Ranking minibinder variants against a bacterial inorganic diphosphatase

The target is a bacterial inorganic diphosphatase: MADLTTLPHHLDSARQSCRAIVETPRGRRSKFDYDPESGLFELGGLLAEGMAFPLDFGFVPSTLGEDGDPLDVLVLTDEPTFVGCLLTVRLLGVMEAEQTEDGRTARNDRLLAVAESSYLYEKISHVDQLPGAVVEQLQQFFVNYNAAKGKQFEVLAVRGPGRAAELVRQGSEALRRKQAGH

The starting minibinder is: SPEEEERKKANAKVFHAFLDLYQAALKKGGEKAKEVAKALRVFRADMAKRSPSLLWHYDLIFGQ

The predicted pose of the binder on its target:
């Protein structure tokens, strides 16, 4: 049984593209989280009434974030995907953010991407090409989501695709160093 | 299907035209872009009839 977190991320720095695996498709109130031990996607919870994931939400395989999990990514798609969908994405940027729980703060960034196969968004290559209201909506979703769980979520900055690609590279490097015992 | 694929391409052309107008307005300034977004919302009822699959995307990009 293959562990999806170990799939190659296929970062292409020149094209600013990589792979993503969807955990929770857009429009869902049910949050699904990949469980490497079982090889299944677990129902991790239910969003508050009236809330739904605004974009397909998942992770970049073979990366390590500060929280010990792979880096998270939000993906613009023409149609919602499904739980466990593997796709190639073009990075648009990143919401650099922190999460605070019980007085402890850690980075909790959200990569922003578009499906490489998108017809609707094929001309979009940078988060600045989206209306500011879109980014504000995404920020507010995570603020509300974390607040419902007793956590504070604060966006520090929104950066472009070059920074997003650098974070993927750094997460890949961090994972390799952890696996090597450094 | 061939019909579904052709419909997707036609929808994309319509969406690109609206995005191009919006992006051109962004180059002129944020207030102009807001004016264009408001004007594009006037097409929502027509778009719902002709291209219902685009409603979510129009609401995401141009809605409030």
């Amino acid at each position: 049984m293959a562990d999806l977190t170990t799939l190659p991320h296929h970062l292409d720095s020149a094209r600013q593209s990589c792979r993503a695996i969807v955990e929770t498709p857009r429009g869902r109130r049910s949050k699904f989280d990949y469980d490497p031990e079982s090889g299944l996607f677990e129902l991790g919870g239910l969003l508050a009434e009236g809330m739904a994931f605004p974009l397909d939400f998942g992770f970049v395989p073979s990366t390590l974030g500060e929280d010990g999990d792979p880096l998270d990514v939000l993906v613009l798609t023409d149609e919602p995907t499904f739980v466990g969908c593997l796709l190639t994405v073009r990075l648009l940027g990143v919401m650099e953010a922190e999460q605070t729980e019980d007085g402890r703060t850690a980075r909790n960034d959200r990569l922003l991407a578009v499906a490489e196969s998108s017809y609707l968004y094929e001309k979009i290559s940078h988060v600045d090409q989206l209306p500011g209201a879109v980014v504000e909506q995404l920020q507010q979703f995570f603020v509300n989501y974390n607040a419902a769980k007793g956590k504070q979520f604060e966006v520090l900055a929104v950066r472009g695709p070059g920074r997003a690609a650098e974070l993927v590279r750094q997460g890949s490097e961090a994972l390799r160093r952890k696996q090597a015992g450094h | 299907s061939p019909e579904e694929e052709e419909r997707k391409k036609a929808n994309a052309k319509v969406f690109h035209a609206f995005l191009d107008l919006y992006q051109a307005a962004l180059k002129k300034g944020g207030e102009k872009a807001k004016e264009v977004a408001k004007a594009l919302r006037v097409f929502r009822a027509d778009m719902a009839k002709r291209s219902p699959s685009l409603l979510w995307h129009y609401d995401l990009i141009f809605g409030q």

Every structure here is predicted, and every verdict on binding is computed from those structures rather than measured.

What happens when the binder takes tyrosine in place of both His16 and Ile61? Predicted affinity is lower, so the starting design remains the parent sequence. On the first helix, His16 hydrogen-bonds to the backbone of target Tyr119, whereas Tyr16 bonds along the target backbone from Leu120 to Lys123. On the third helix, Tyr61 keeps isoleucine's contact with target Pro131 and adds a bond to the backbone of target Gln129. Extra hydrogen bonds evidently guarantee nothing, though neither replacement can be blamed alone.

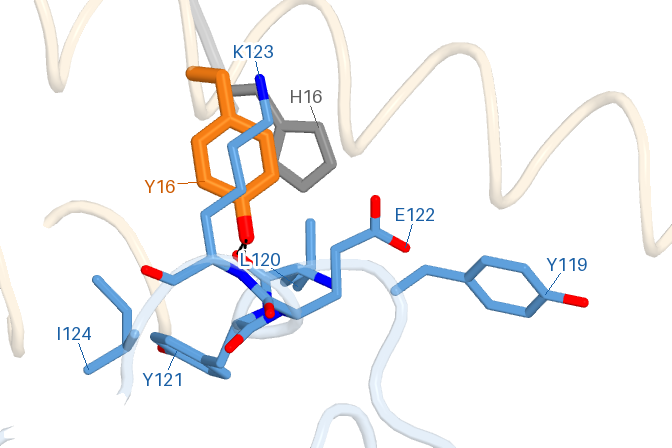
Tyrosine (orange) in place of binder His16 (gray), with target residues Tyr119 through Ile124 (blue). Throughout, dashed lines are the polar contacts of just the one model drawn; a bond that most other predictions lack is treated as absent in the text.

How does leucine fare in place of His57, on the binder's third helix? The calculation strongly disfavors it. His57 nestles against target Asp78, Leu120 and Tyr121, hydrogen-bonding to Tyr121 and the Asp78 backbone. Leucine's side chain cannot form such bonds, which may be why the mutant has no reliably predicted binding arrangement.

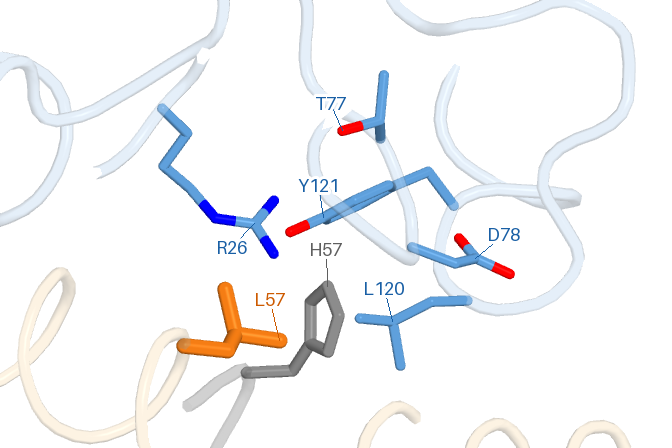
Leucine in place of binder His57, with target Asp78, Leu120 and Tyr121.

And what of tyrosine in place of His57? This too is expected to hurt badly, and again the binder cannot be placed with confidence. Tyrosine has both a ring and a polar group, so the site seems to need something more particular: histidine's compact shape and the placement of its nitrogens.

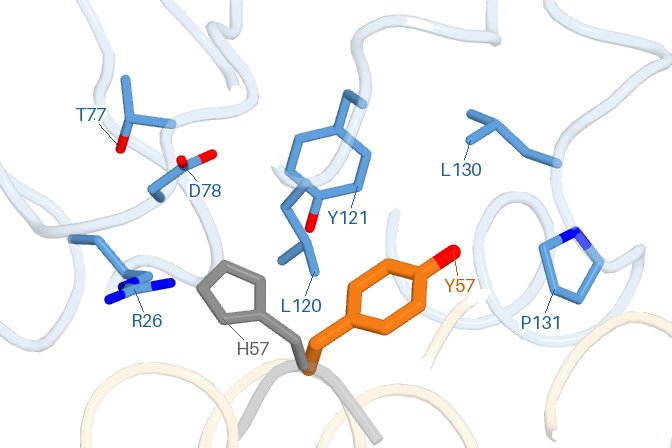
Tyrosine in place of binder His57, with target Thr77, Asp78, Leu120 and Tyr121.

What does threonine do in place of Phe15, on the binder's first helix? Predicted affinity is far lower. Phe15 lies against target Leu120 and Tyr121, the same pair that His57 meets. The modelled complex is too uncertain to read, but a small, polar side chain probably leaves this hydrophobic patch poorly covered.

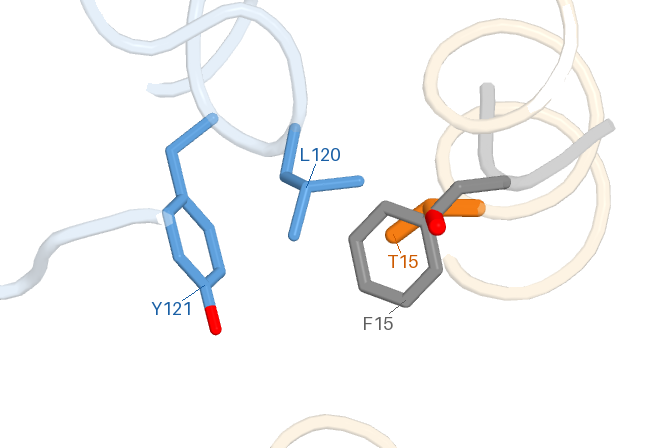
Threonine in place of binder Phe15, with target Leu120 and Tyr121.

What if the binder has asparagine in place of His16? The replacement is expected to help, and this mutant becomes the parent sequence. Asn16 keeps the hydrogen bond to the backbone of target Tyr119 but gives up histidine's contact with target Glu122 and Lys123. Meanwhile, binder Ala12 reaches target Leu120, and binder His57 gains a bond to the backbone of target Thr77. A smaller polar residue may let the neighboring side chains settle more closely.

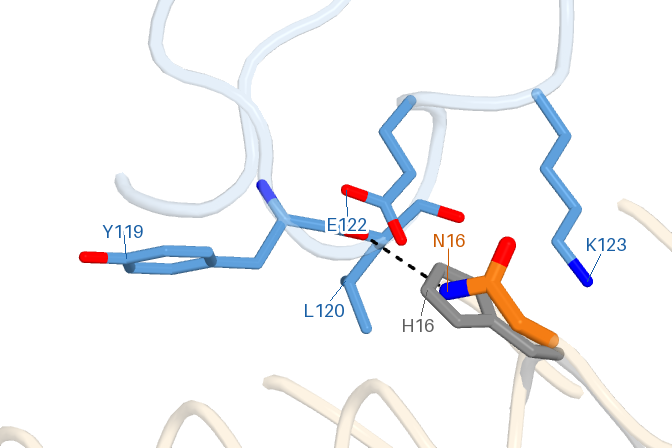
Asparagine in place of binder His16, with target Tyr119, Glu122 and Lys123.

What follows from serine in place of Leu60, on the binder's third helix? The mutant is disfavored by the calculation. Leu60 rests against target Val134, which serine only grazes, and binder Trp56 loses contact with target Leu76. This nonpolar surface appears to suit a longer, oilier side chain.

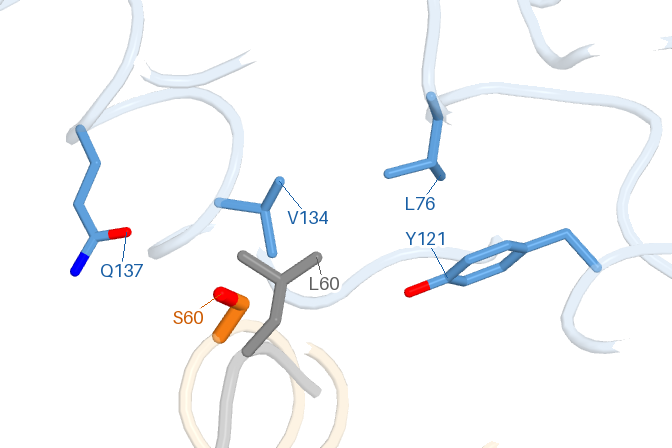
Serine in place of binder Leu60, with target Leu76 and Val134.

What is the effect of glutamate in place of Gly30, on the binder's second helix? Predicted affinity is higher, and Glu30 joins the parent sequence. The contacts do not explain why. Glycine has no consistent partner, glutamate merely brushes target Gly132, and binder Ala12 and Trp56 lose their contacts with target Leu120 and Leu76, respectively. A steadier helix or a longer-range effect of charge is possible.

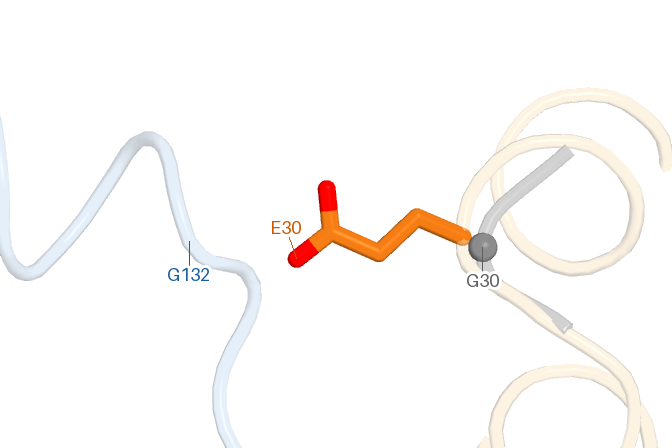
Glutamate in place of binder Gly30, with target Gly132.

How about glutamine in place of Lys9, on the binder's first helix? Predicted affinity is essentially unchanged, and the parent sequence keeps lysine. Gln9 leans on target Tyr119, which Lys9 only skims, so a fuller contact need not bring an advantage.

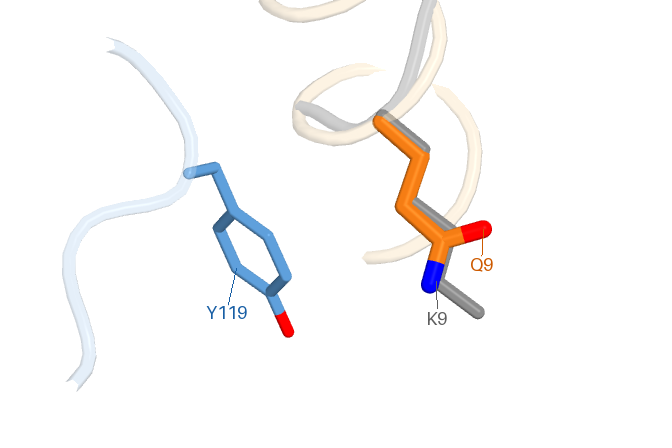
Glutamine in place of binder Lys9, with target Tyr119.

What happens with serine in place of the binder's Glu30? It is expected to hurt. The faint touch on target Gly132 disappears and binder Leu26 leaves target Gln129, although binder Ala12 regains target Leu120. Like glycine, serine is uncharged and a poorer helix former than glutamate, so either property could matter.

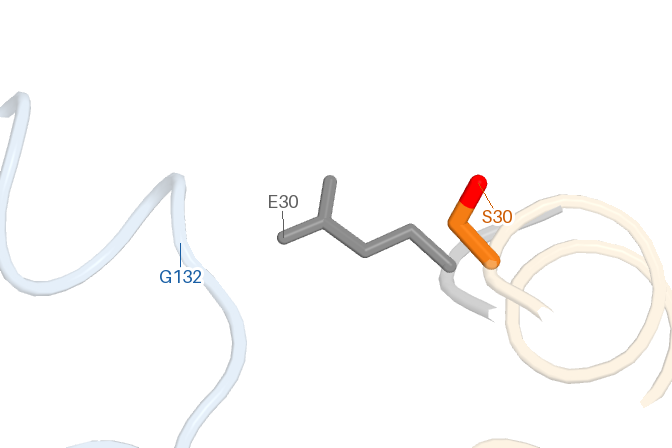
Serine in place of binder Glu30, with target Gly132.

How does the binder fare with histidine in place of Asn16 and alanine in place of Ser53? The pair is strongly disfavored by the calculation. His16 keeps the bond to the backbone of target Tyr119, adds one to that of Leu120 and touches Glu122. On the third helix, Ser53 hydrogen-bonds to target Glu79 and the Asp78 backbone, and alanine, lacking a hydroxyl, does neither. Contacts with target Gln129 and Val134 also fall away. Histidine has already ranked below asparagine here, and losing the hydroxyl plausibly adds to the cost, though its share is not isolated.

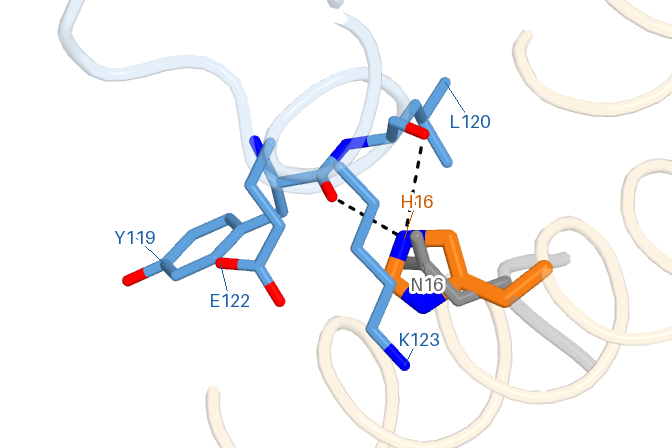
Histidine in place of binder Asn16, with target Tyr119, Leu120 and Glu122.

What about tryptophan in place of the binder's Phe15, together with arginine in place of Ser53? This mutant's predicted affinity is lower. Trp15 still covers target Leu120 and Tyr121 and adds a bond to the Leu120 backbone. Arg53 gives up serine's hydrogen bonds and brings a positive charge near target Arg26. Some contacts form elsewhere, but binder His57 loses its bond to target Thr77. Charge repulsion is a reasonable suspect, although the two replacements cannot be judged separately.

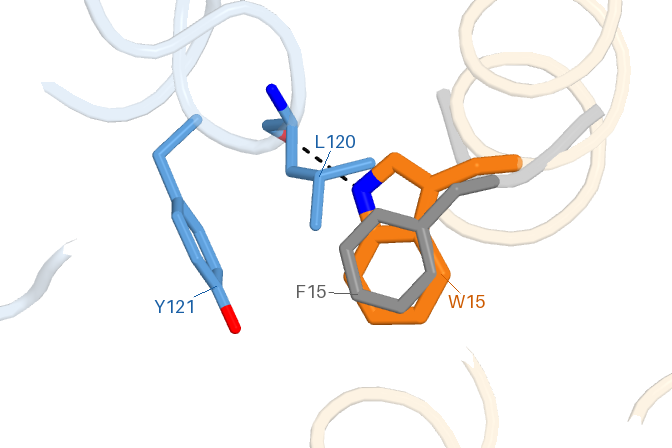
Tryptophan in place of binder Phe15, with target Leu120 and Tyr121.

What does arginine do in place of the binder's Glu30? The calculation disfavors it. Where glutamate only brushes target Gly132, arginine hydrogen-bonds to the backbone of target Asp128, and binder Leu54 and Trp56 gain packing. However, binder Ser53 loses its bonds to target Asp78 and Glu79, and binder His57 its bond to target Thr77, perhaps because the binder shifts. Arginine forms helices well, so helix stability alone seems unlikely to explain the preference for glutamate.

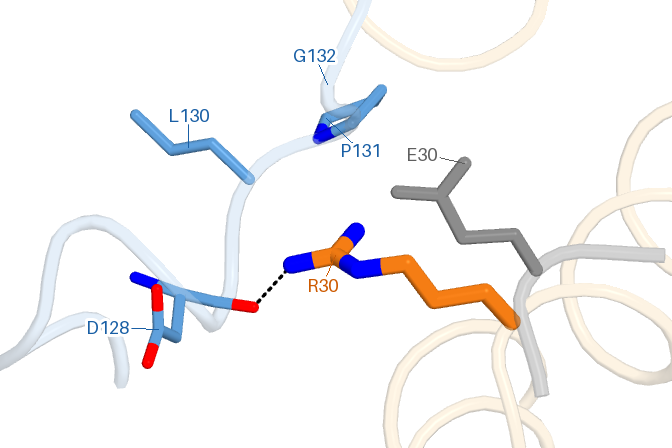
Arginine in place of binder Glu30, with target Asp128 and Gly132.

What if tryptophan in place of the binder's Phe15 comes with lysine in place of Ile61? Predicted affinity is much lower, and no trustworthy complex emerges. In the parent sequence, Phe15 covers target Leu120 and Tyr121, while Ile61 sits against target Tyr121 and Pro131. The earlier Trp15 mutant still docks, which hints that a charge on this nonpolar patch is costly, but lysine is not tested alone.

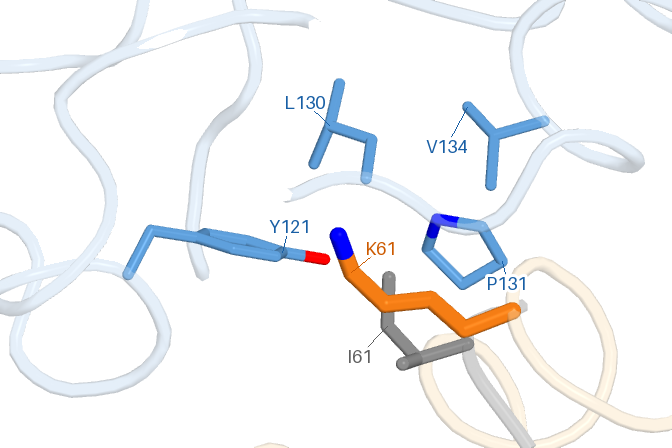
Lysine in place of binder Ile61, with target Tyr121 and Pro131.

What comes of valine in place of Leu60 and isoleucine in place of Gln64, at the binder's tail? Together they are expected to hurt greatly. The shorter Val60 scarcely reaches target Val134 and Gln137, and Ile64 loses glutamine's contact with target Ala133. Binder Ser53 and His57 also lose their bonds to the backbones of target Asp78 and Thr77, respectively, despite added packing by binder Leu54 and Trp56. The result fits a need for reach at position 60, though either replacement could contribute.

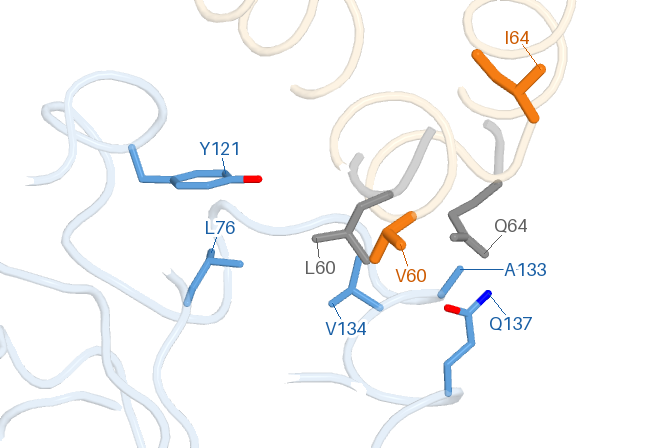
Valine in place of binder Leu60 and isoleucine in place of Gln64, with target Ala133, Val134 and Gln137.

How does the binder respond to leucine in place of both Phe15 and Asp20? The calculation disfavors this mutant by a wide margin. Leu15 still meets target Leu120 and Tyr121, but Leu20, further along the first helix, forfeits aspartate's salt bridge to target Lys123 and finds no stable partner. Among other rearrangements, binder Asn16 loses its bond to target Tyr119, and binder Leu60 leaves target Val134. The missing charge, the missing aromatic ring or both may be responsible.

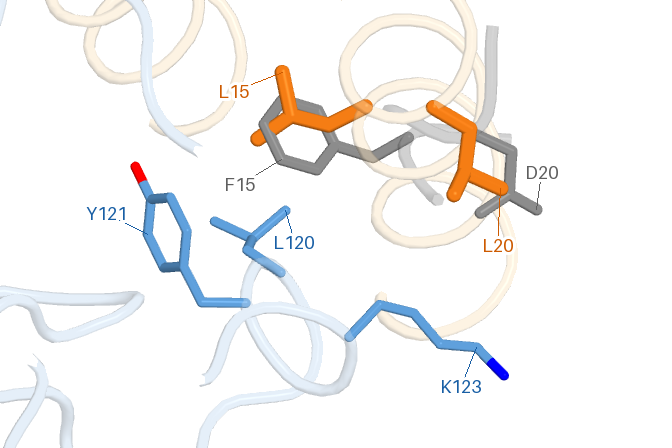
Leucine in place of binder Phe15 and Asp20, with target Leu120, Tyr121 and Lys123.

What happens with leucine in place of the binder's Gln23 and phenylalanine in place of Tyr58? The calculation favors the pair, and both enter the parent sequence. On the first helix, Gln23 touches target Gln129 and bonds to its backbone. Leu23 trades that bond for broader packing across target Lys123, Ile124 and Gln129. Position 58, on the third helix, has no lasting target contact with either ring. Elsewhere, binder Trp56 gains target Leu76 and binder Gln64 gains target Pro131 and Val134, while binder Tyr22 leaves Pro131. Leucine's packing is the more visible explanation, but Phe58 could act through the binder's fold.

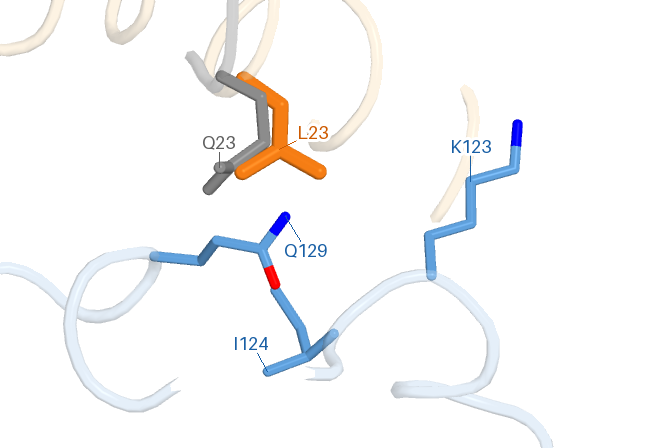
Leucine in place of binder Gln23, with target Lys123, Ile124 and Gln129.

That mutant is the best design overall, carrying Asn16, Leu23, Glu30 and Phe58, and its predicted affinity is far higher than that of the starting design. Its sequence is: SPEEEERKKANAKVFNAFLDLYLAALKKGEEKAKEVAKALRVFRADMAKRSPSLLWHFDLIFGQ

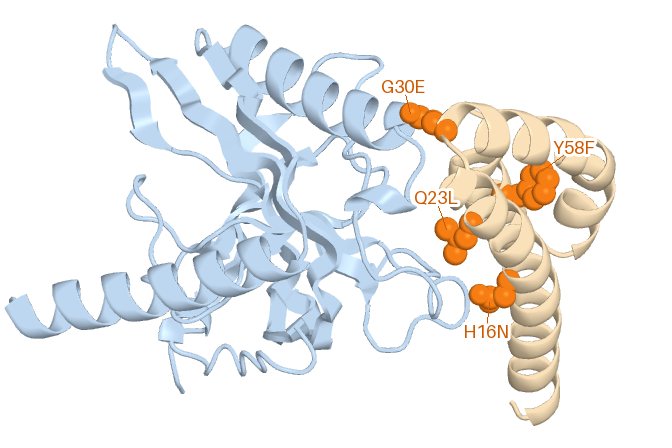
The final complex, with the target in pale blue, the binder in pale orange and the side chains that differ from the start as orange spheres.

What, then, does this target want from a binder? The predictions favor an interface centered on target Leu120 and Tyr121, met by the binder's aromatic Phe15 and by His57, which also hydrogen-bonds to the target backbone at Thr77 and Asp78. Around this center they favor sizable hydrophobic side chains: Leu60 against target Val134 and, on the evidence of paired replacements, Ile61 against target Pro131 and Leu23 against target Ile124.

Among polar binder residues, they favor a compact asparagine at 16 for the backbone of target Tyr119, and glutamate at 30 for reasons the contacts leave open. Paired replacements also suggest keeping Asp20 opposite target Lys123 and the small hydroxyl of Ser53 beside target Asp78 and Glu79. The predictions argue against leucine or tyrosine at 57 and small polar residues at 15 or 60 and, more tentatively, against bulky rings at 16 and positive charges at 53 or 61.